# Reading a nanobody interface one round at a time

The target is a YlmC/YmxH family sporulation protein from Bacillota.

Target sequence: MKLSDLENKDVVNMMNGKNIGHIVDIKINPSTGGISSVILSPCKPQRGLFSKTEFMELSWSNIKKIGDDVILIHLS

Starting nanobody, numbered sequentially along the chain: QVQLQESGGGLVQAGGSLRLSCAASGYTSPLIFMGWYRQAPGKEREFVAAITLGGSTYYADSVKGRFTISRDNAKNTVYLQMNSLKPEDTAVYYCAALEETDSVTPYWGQGTQVTVSS

Co-folded model of the target and the binder:
Amino acid sequence: MKLSDLENKDVVNMMNGKNIGHIVDIKINPSTGGISSVILSPCKPQRGLFSKTEFMELSWSNIKKIGDDVILIHLS
Amino acid sequence: QVQLQESGGGLVQAGGSLRLSCAASGYTSPLIFMGWYRQAPGKEREFVAAITLGGSTYYADSVKGRFTISRDNAKNTVYLQMNSLKPEDTAVYYCAALEETDSVTPYWGQGTQVTVSS
Repeated sequence: MKLSDLENKDVVNMMNGKNIGHIVDIKINPSTGGISSVILSPCKPQRGLFSKTEFMELSWSNIKKIGDDVILIHLS
Repeated sequence: QVQLQESGGGLVQAGGSLRLSCAASGYTSPLIFMGWYRQAPGKEREFVAAITLGGSTYYADSVKGRFTISRDNAKNTVYLQMNSLKPEDTAVYYCAALEETDSVTPYWGQGTQVTVSS
């Protein structure tokens, strides 16, 4: 599985069914070499000339299933 | 607007089975996520099961091995086969669906009551 395969999937919080965006980056823990978190771009980017997209970081442990077309996460 | 209609709820004895259905209409793009949630009186709504357009499934730990979710993509209808029902499964069961286009918030059905008597 490639990072680009993850980027094409909608990320859905299974607890409420909301689409919270797409994976755009990952963070690696340099001490272990493992993935510590994923960086999400929201479905609805901020608008306007001075607005910046606010990315969301989620722990890798929040990912519950990587399906063919969606990634299911658990956020309380 | 997407509309979801649940059916199949009712009263059943512990150990029995029910099959819930949720028919979707009014969608203008594929429903990429469909799921079942439940809410018992005095409790928060909780996740039960979900199925994606591609057929991937996920279940809450409390229902694994007893409940099976499936979908008919041609009809955009999702099913929940509930076996070995327990009194703890008593709740209003809600269907939810997420449309592919720029919708962040899922659509919800009105719910169907499932009551499991001992």

All structures and binding effects here are model predictions, so experiments might show something different.

## CDR3 and the other binding loops

Round 1. The parent sequence, meaning the best design so far, is the starting nanobody. Its S103, in CDR3, only grazes target N19. Will the target be bound less tightly in the model after S103L?

Result: Yes, much less tightly, by prediction. The model finds no reliable way to dock the variant. Leucine may be awkward to accommodate here, but the serine's slight contact does not explain so large a loss.

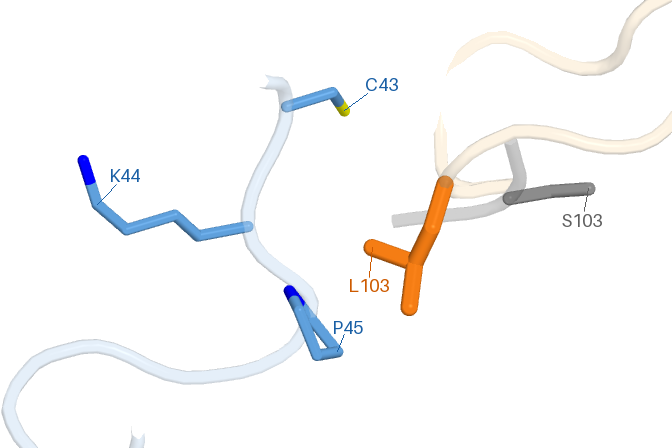
S103L is shown with target C43, K44 and P45, the old side chain in gray, the new one in orange and the target residues in blue. In every panel, a dashed line is a polar contact in that particular model; the text counts only contacts that most of the models share.

Round 2. Binder S56, in CDR2, brushes target K65, G67 and D68, while S103 brushes target N19. Could S56R/S103Y give a tighter predicted hold?

Result: No, the predicted hold is far looser, with no dependable binding arrangement. Both serines give way to bulky residues, so crowding at either site is possible.

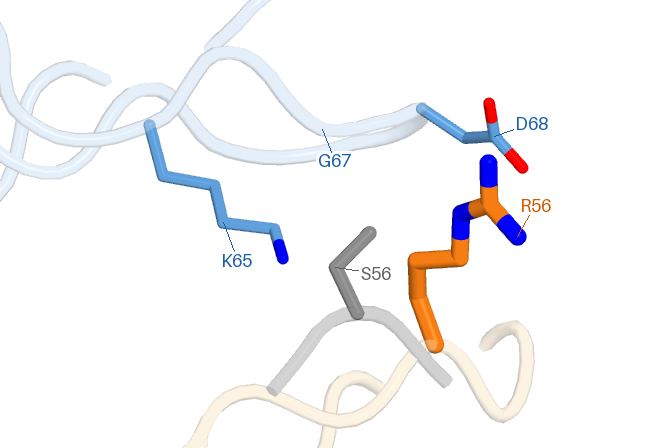
S56R is shown with target K65, G67 and D68.

Round 3. Binder F33, in CDR1, rests against target V12, G17 and L72. Which better describes the modelled F33M variant: a stronger binder than the parent sequence, or a weaker one?

Result: A weaker one, in the prediction, and its placement is uncertain. Methionine is also hydrophobic, but its flexible chain probably covers this nonpolar patch less well than a flat ring.

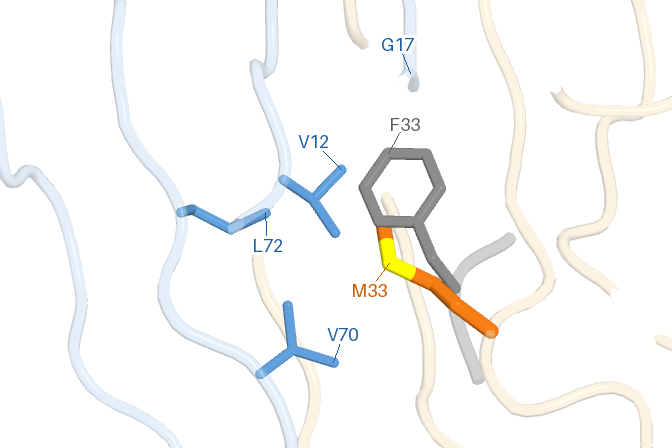
F33M is shown with target V12, G17, V70 and L72.

Round 4. Binder T105, in CDR3, makes only glancing contact with target K18. Will predicted binding be less tight after T105D?

Result: No, the target is predicted to be bound more tightly, and T105D joins the parent sequence. D105 forms a salt bridge with target K18, and binder L98 gains contact with target V12. Pairing the lysine with an opposite charge is the likely benefit.

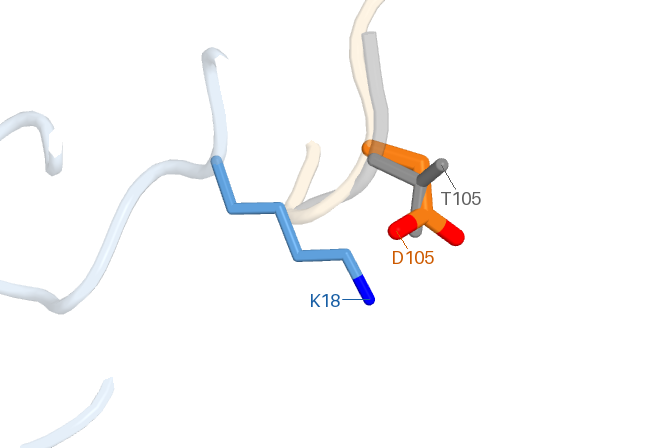
T105D is shown with target K18.

## The loops facing target D69 and N19

Round 5. In CDR2, T52 lies against target V70 and L72, and G54 skims target D68. In CDR3, D102 sits near the like-charged target D10. Could T52F/G54H/D102F tighten the modelled hold?

Result: No, the modelled hold is looser. F52 adds contact with target K65, H54 meets target D68 and hydrogen-bonds to D69, and F102 just reaches target K44. However, binder T57 loses its backbone hydrogen bond to target K65. The larger CDR2 residues may displace the loop, though no single substitution can be blamed.

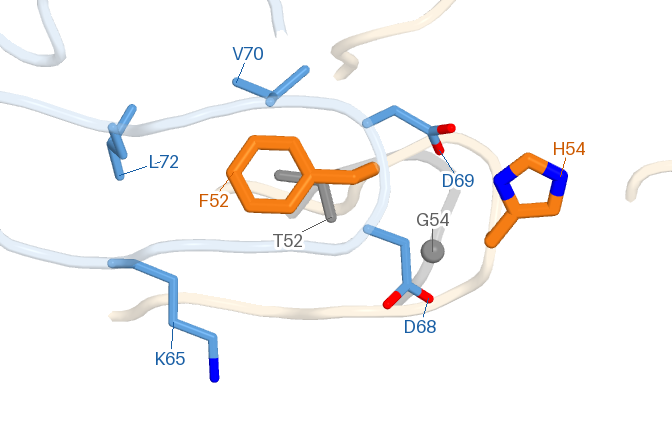
T52F/G54H is shown with target K65, D68, D69, V70 and L72.

Round 6. Binder I32, in CDR1, touches target D10 and V70. In CDR3, V104 shares a backbone hydrogen bond with target N19, and D105 pairs with target K18. Is I32L/V104F/D105T predicted to be a stronger binder than the parent sequence, or a weaker one?

Result: A weaker one, as computed. L32 adds contact with target D69, and F104 keeps the backbone bond while leaning on target N19 and C43. But the salt bridge disappears, along with the contact between binder L98 and target V12. Undoing round 4 plausibly accounts for the loss.

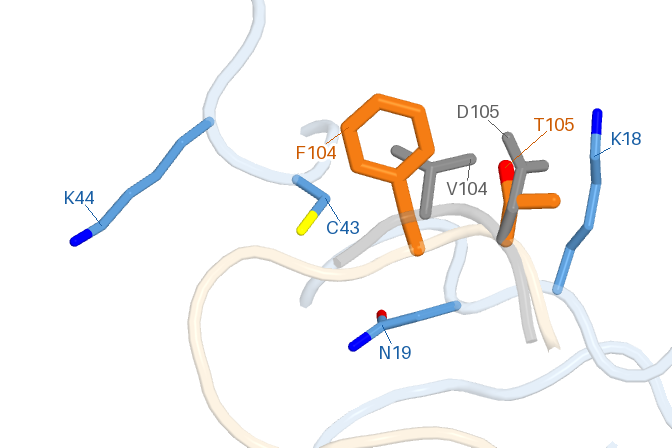
V104F/D105T is shown with target K18, N19, C43 and K44.

Round 7. Binder G54 hardly reaches target D68. Will the target be bound less tightly in the model after G54R?

Result: No, about equally tightly in the model, so the parent sequence stays. R54 lies along target D68 and D69, and its backbone hydrogen-bonds to D69. No salt bridge appears despite the opposite charges, which may be why the added contact brings no clear gain.

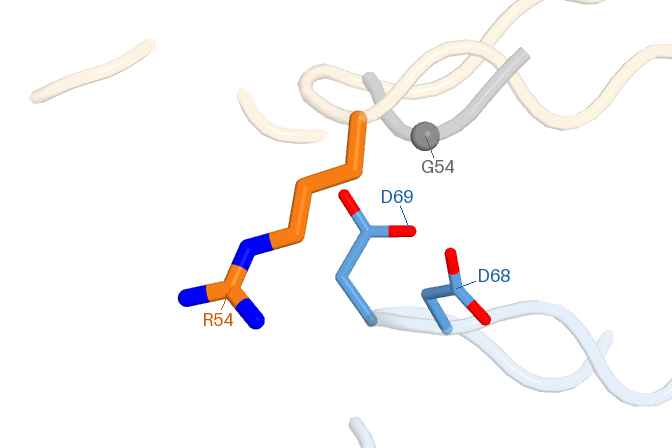
G54R is shown with target D68 and D69.

## CDR3 and its neighbours

Round 8. Binder T101, in CDR3, has no lasting contact with the target. Could T101N give a tighter computed hold?

Result: No, the computed hold stays similar, and T101 remains. N101 grazes target K44, and binder V104 gains contact with target C43. Exchanging small polar residues at the margin seems to matter little.

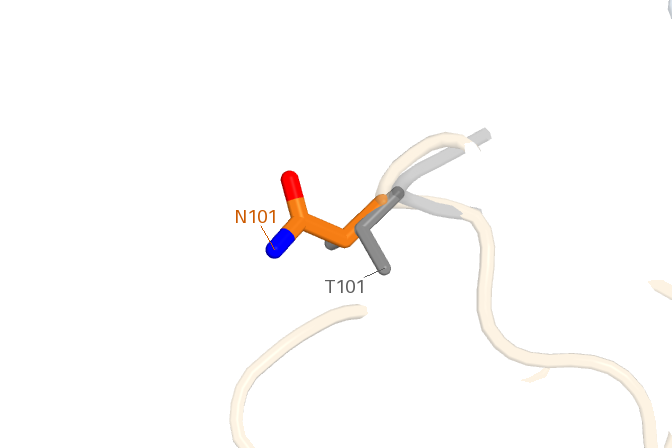
T101N is shown, with no target residue near enough to draw.

Round 9. Binder S103 still sits at the edge of target N19. Is S103N expected to make a stronger binder or a weaker one?

Result: Neither; predicted binding is equivalent, and S103 remains. N103 lightly touches target N19 and C43, while binder V104 meets target K18. These contacts do not reveal why asparagine is tolerated when leucine is not.

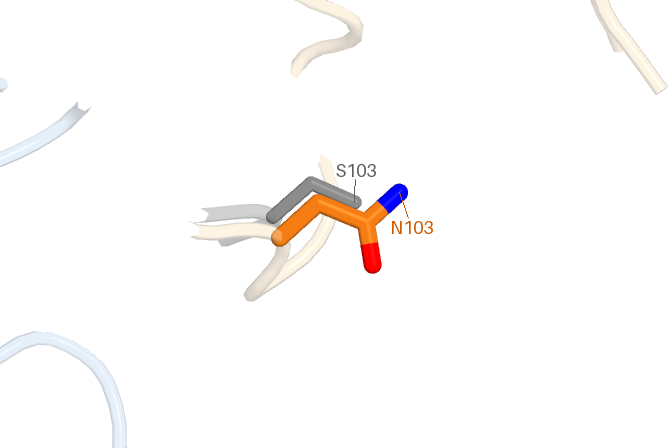
S103N is shown, with no target residue near enough to draw.

Round 10. Binder L98, in CDR3, nestles against target V12 and N19. Will modelled binding be less tight after L98K?

Result: Yes, modelled binding is less tight. K98 keeps target N19 but loses V12. Binder V104 gains contact with target K18, while T57 loses its bond to target K65. A charged side chain is probably a poor partner for the target's nonpolar valine.

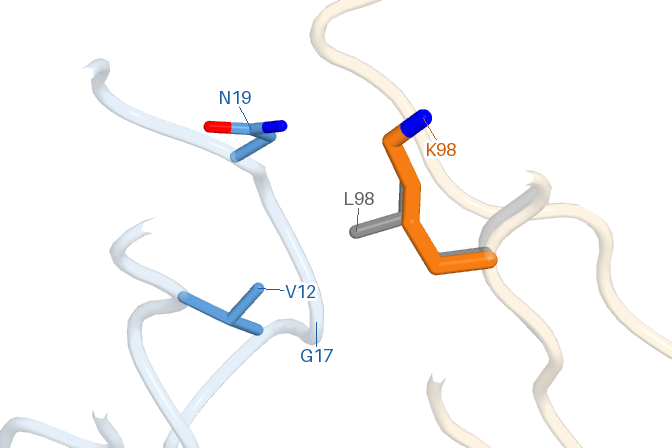
L98K is shown with target V12, G17 and N19.

Round 11. Binder F33 covers target V12, G17 and L72, S103 skims target N19, and P106 in CDR3 rests on target G17 and K18. Could F33L/S103R/P106V tighten the predicted hold?

Result: No, the predicted hold is far looser, and no trustworthy complex emerges. Losing the aromatic ring, adding a long arginine or giving up proline's rigidity could each contribute.

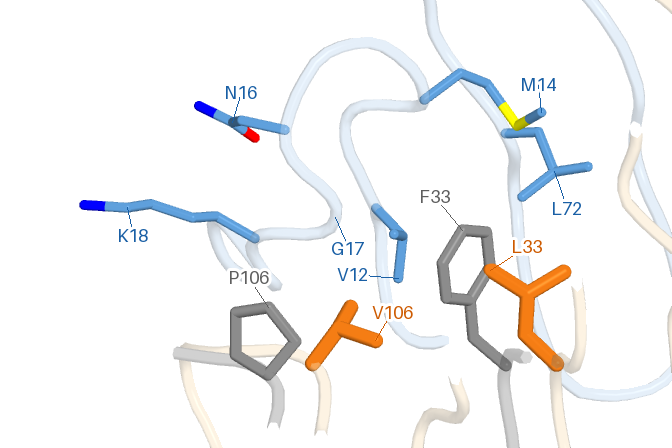
F33L/P106V is shown with target V12, M14, N16, G17, K18 and L72.

Round 12. Binder F33 and P106 both border target G17, and the backbone of T57 in CDR2 bonds to target K65. Does the model make F33V/T57Y/P106Y a stronger binder or a weaker one?

Result: A much weaker one, by prediction, with no settled docking. Valine may leave a gap where the ring was, and the tyrosines may crowd their surroundings, but these effects cannot be separated.

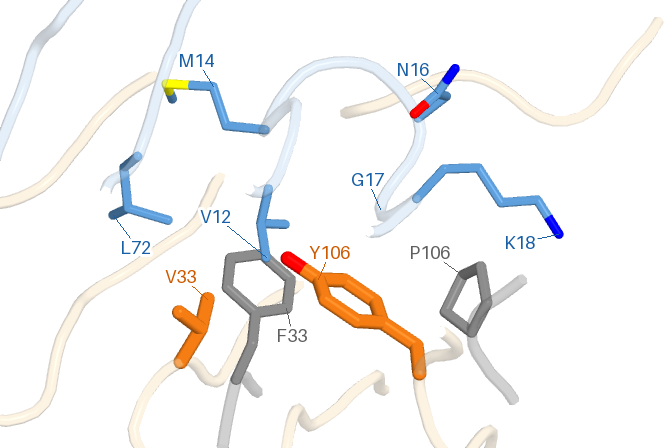
F33V/P106Y is shown with target V12, M14, N16, G17, K18 and L72.

## CDR2 and the surface around target L72

Round 13. In CDR2, T52 contacts target V70 and L72, and Y58 contacts target M14 and K64. Will predicted binding be less tight after T52V/Y58F?

Result: No, it is predicted to be about equally tight, and the parent sequence stays. Both positions keep their partners, suggesting that neither hydroxyl is essential in this design. Elsewhere, binder V104 meets target K18, and binder E100 approaches the like-charged target D10.

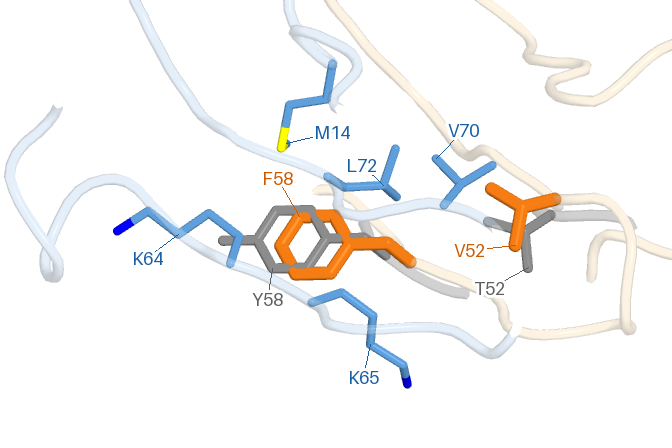
T52V/Y58F is shown with target M14, K64, K65, V70 and L72.

Round 14. Binder Y58 leans on target M14 and K64, and S103 grazes target N19. Could Y58M/S103V give a tighter modelled hold?

Result: Yes, a tighter modelled hold, and both substitutions are carried forward. M58 keeps the old partners and adds target K65 and L72, although framework residue Y37 of the binder loses its packing against target M14. V103 still only grazes target N19. The wider reach of M58 may help, but neither substitution is tested alone.

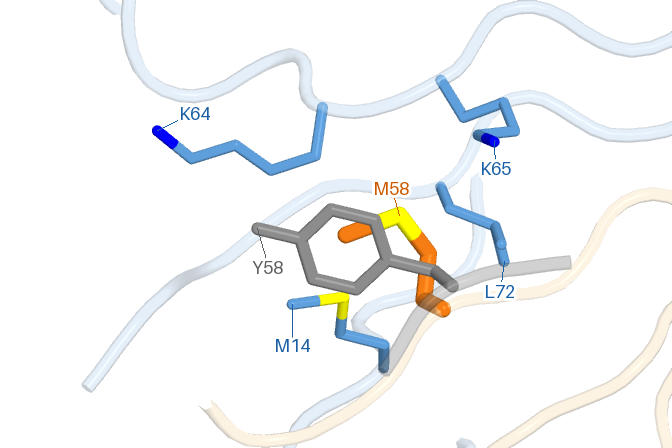
Y58M is shown with target M14, K64, K65 and L72.

Round 15. Binder F33 now touches target V12, M14, G17 and L72, while G54 has no stable partner. Is F33D/G54L predicted to be a stronger binder or a weaker one?

Result: A far weaker one, as predicted, with no convincing placement. A charge against this hydrophobic patch is the likelier culprit, since position 54 accepts a large residue in round 7.

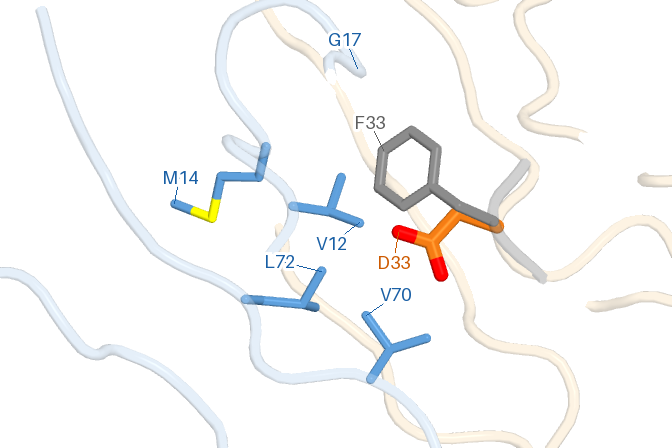
F33D is shown with target V12, M14, G17, V70 and L72, the variant overlaid on the earlier design's pose.

Round 16. Binder T52 touches target V70 and L72, G54 lacks a partner, and M58 spans target M14, K64, K65 and L72. Will the target be bound less tightly in the model after T52S/G54R/M58Y?

Result: No, more tightly in the model, and this becomes the parent sequence. S52 touches target V70 and hydrogen-bonds to D69, while R54 repeats its round 7 contacts. The restored Y58 now lies against target K65, V70 and L72 and bonds to the backbone of V70.

The surroundings shift too. Binder F33 trades target G17 for V70, binder I32 loses V70, binder Y37 trades target M15 for M14, and framework F47 gains target L72. The smaller serine may let CDR2 settle differently, but the gain belongs to the combination.

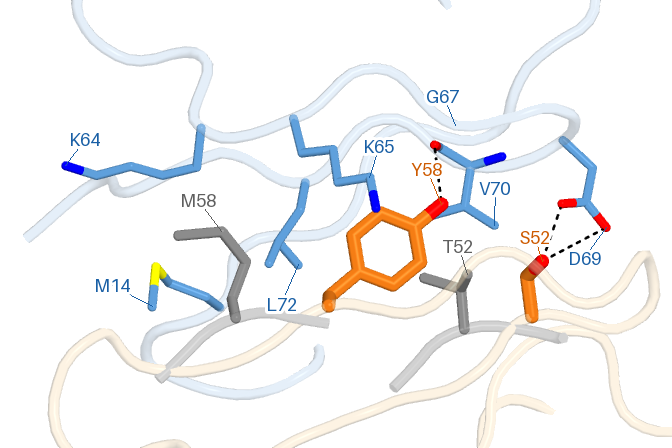
T52S/M58Y is shown with target M14, K64, K65, G67, D69, V70 and L72.

## CDR3 along target D10, K18 and N19

Round 17. Binder T101 now hydrogen-bonds to target D10, and P106 rests on target G17 and K18. Could T101I/P106H tighten the computed hold?

Result: No, the computed hold is far looser, and the model cannot place the binder reliably. Isoleucine lacks threonine's hydroxyl, and histidine may disturb a loop shaped by proline. Either could be responsible.

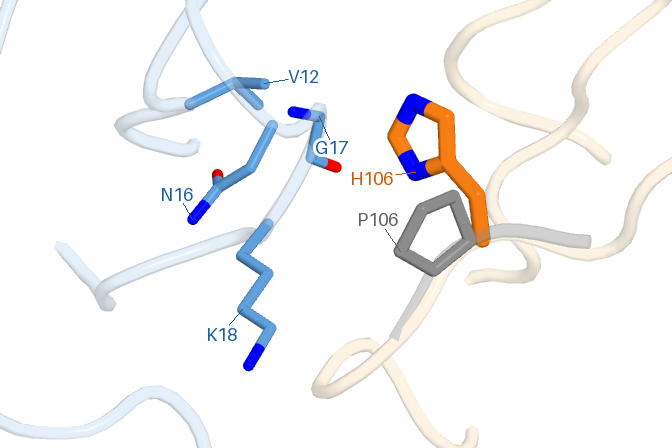
P106H is shown with target V12, N16, G17 and K18.

Round 18. Binder T101 bonds to target D10, while V104 touches target K18 and C43 and bonds backbone to backbone with N19. Is T101N/V104P expected to be a stronger binder or a weaker one?

Result: Neither; predicted binding is equivalent, and the parent sequence stays. N101 loses target D10, and P104 keeps only the backbone bond. The lost contacts seem dispensable, which points toward P106H as the trouble in round 17.

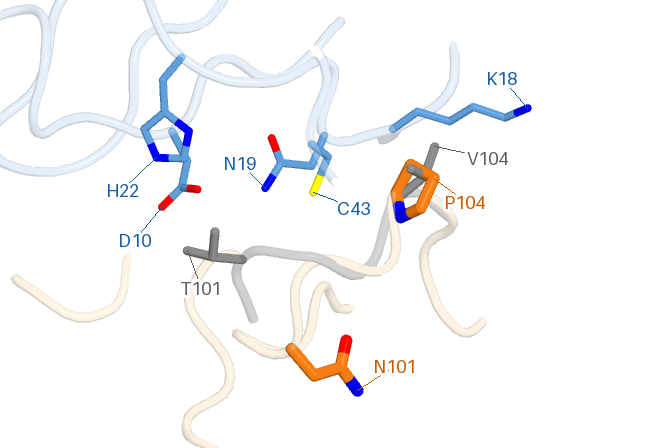
T101N/V104P is shown with target D10, K18, N19, H22 and C43.

Round 19. Binder V103 skims target N19, and V104 has the contacts just described. Will predicted binding be less tight after V103D/V104P?

Result: No, about equally tight by prediction, so neither substitution is kept. D103 brushes target C43, and P104 again retains the backbone bond. Binder D102 gains target K44, while S56 loses its contact with target G67 and T101 its bond to target D10. These peripheral changes may be minor or may cancel out.

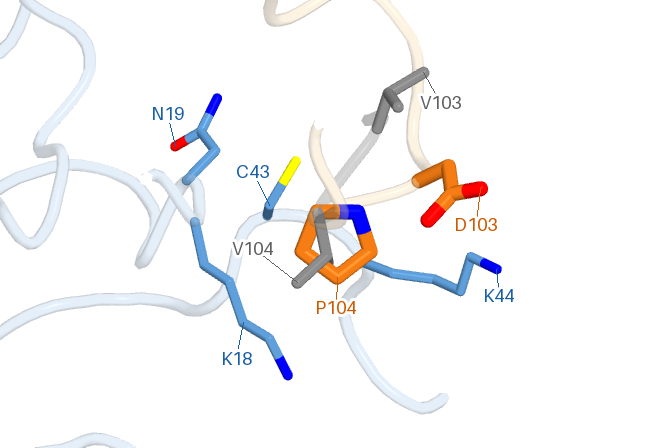
V103D/V104P is shown with target K18, N19, C43 and K44.

## The whole interface

The best design is the one from round 16, which differs from the start by T52S/G54R/S103V/T105D. It is predicted to bind far better than the starting nanobody, and its interface is modelled with confidence.

Final sequence: QVQLQESGGGLVQAGGSLRLSCAASGYTSPLIFMGWYRQAPGKEREFVAAISLRGSTYYADSVKGRFTISRDNAKNTVYLQMNSLKPEDTAVYYCAALEETDVVDPYWGQGTQVTVSS

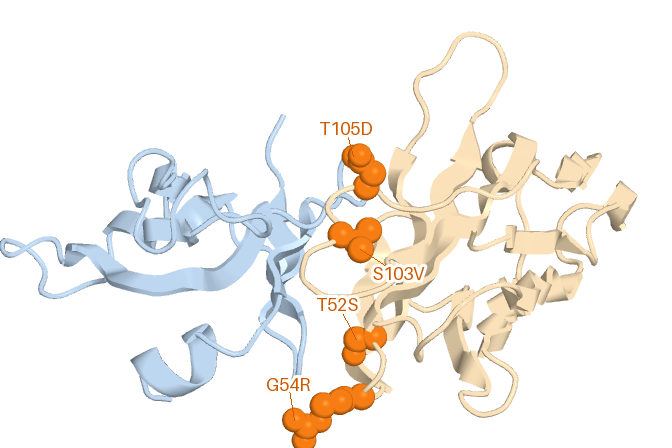
The final complex is shown with the target in pale blue, the binder in pale orange and the side chains that differ from the start as orange spheres.

The predictions favor hydrophobic cover for target V12, M14, V70 and L72, supplied by binder F33, Y37, F47, Y58 and L98. Y37 also hydrogen-bonds to the target backbone at M14 and G17. In CDR3, they favor an acidic residue at 105 opposite target K18, the only substitution shown to help on its own. Beside it, they favor proline at 106 and a backbone bond from 104 to target N19, which valine or proline can supply.

In CDR2, the favored combination has a small polar residue at 52 and arginine at 54, both bonding to target D69, with tyrosine at 58 and the backbone bond from T57 to target K65 intact.

The predictions argue against replacing F33, putting lysine at 98, or putting leucine at 103. Replacing P106, placing tyrosine or arginine at 103, and adding bulk at 52, 56 or 57 also look risky, though those changes appear only in combination with others.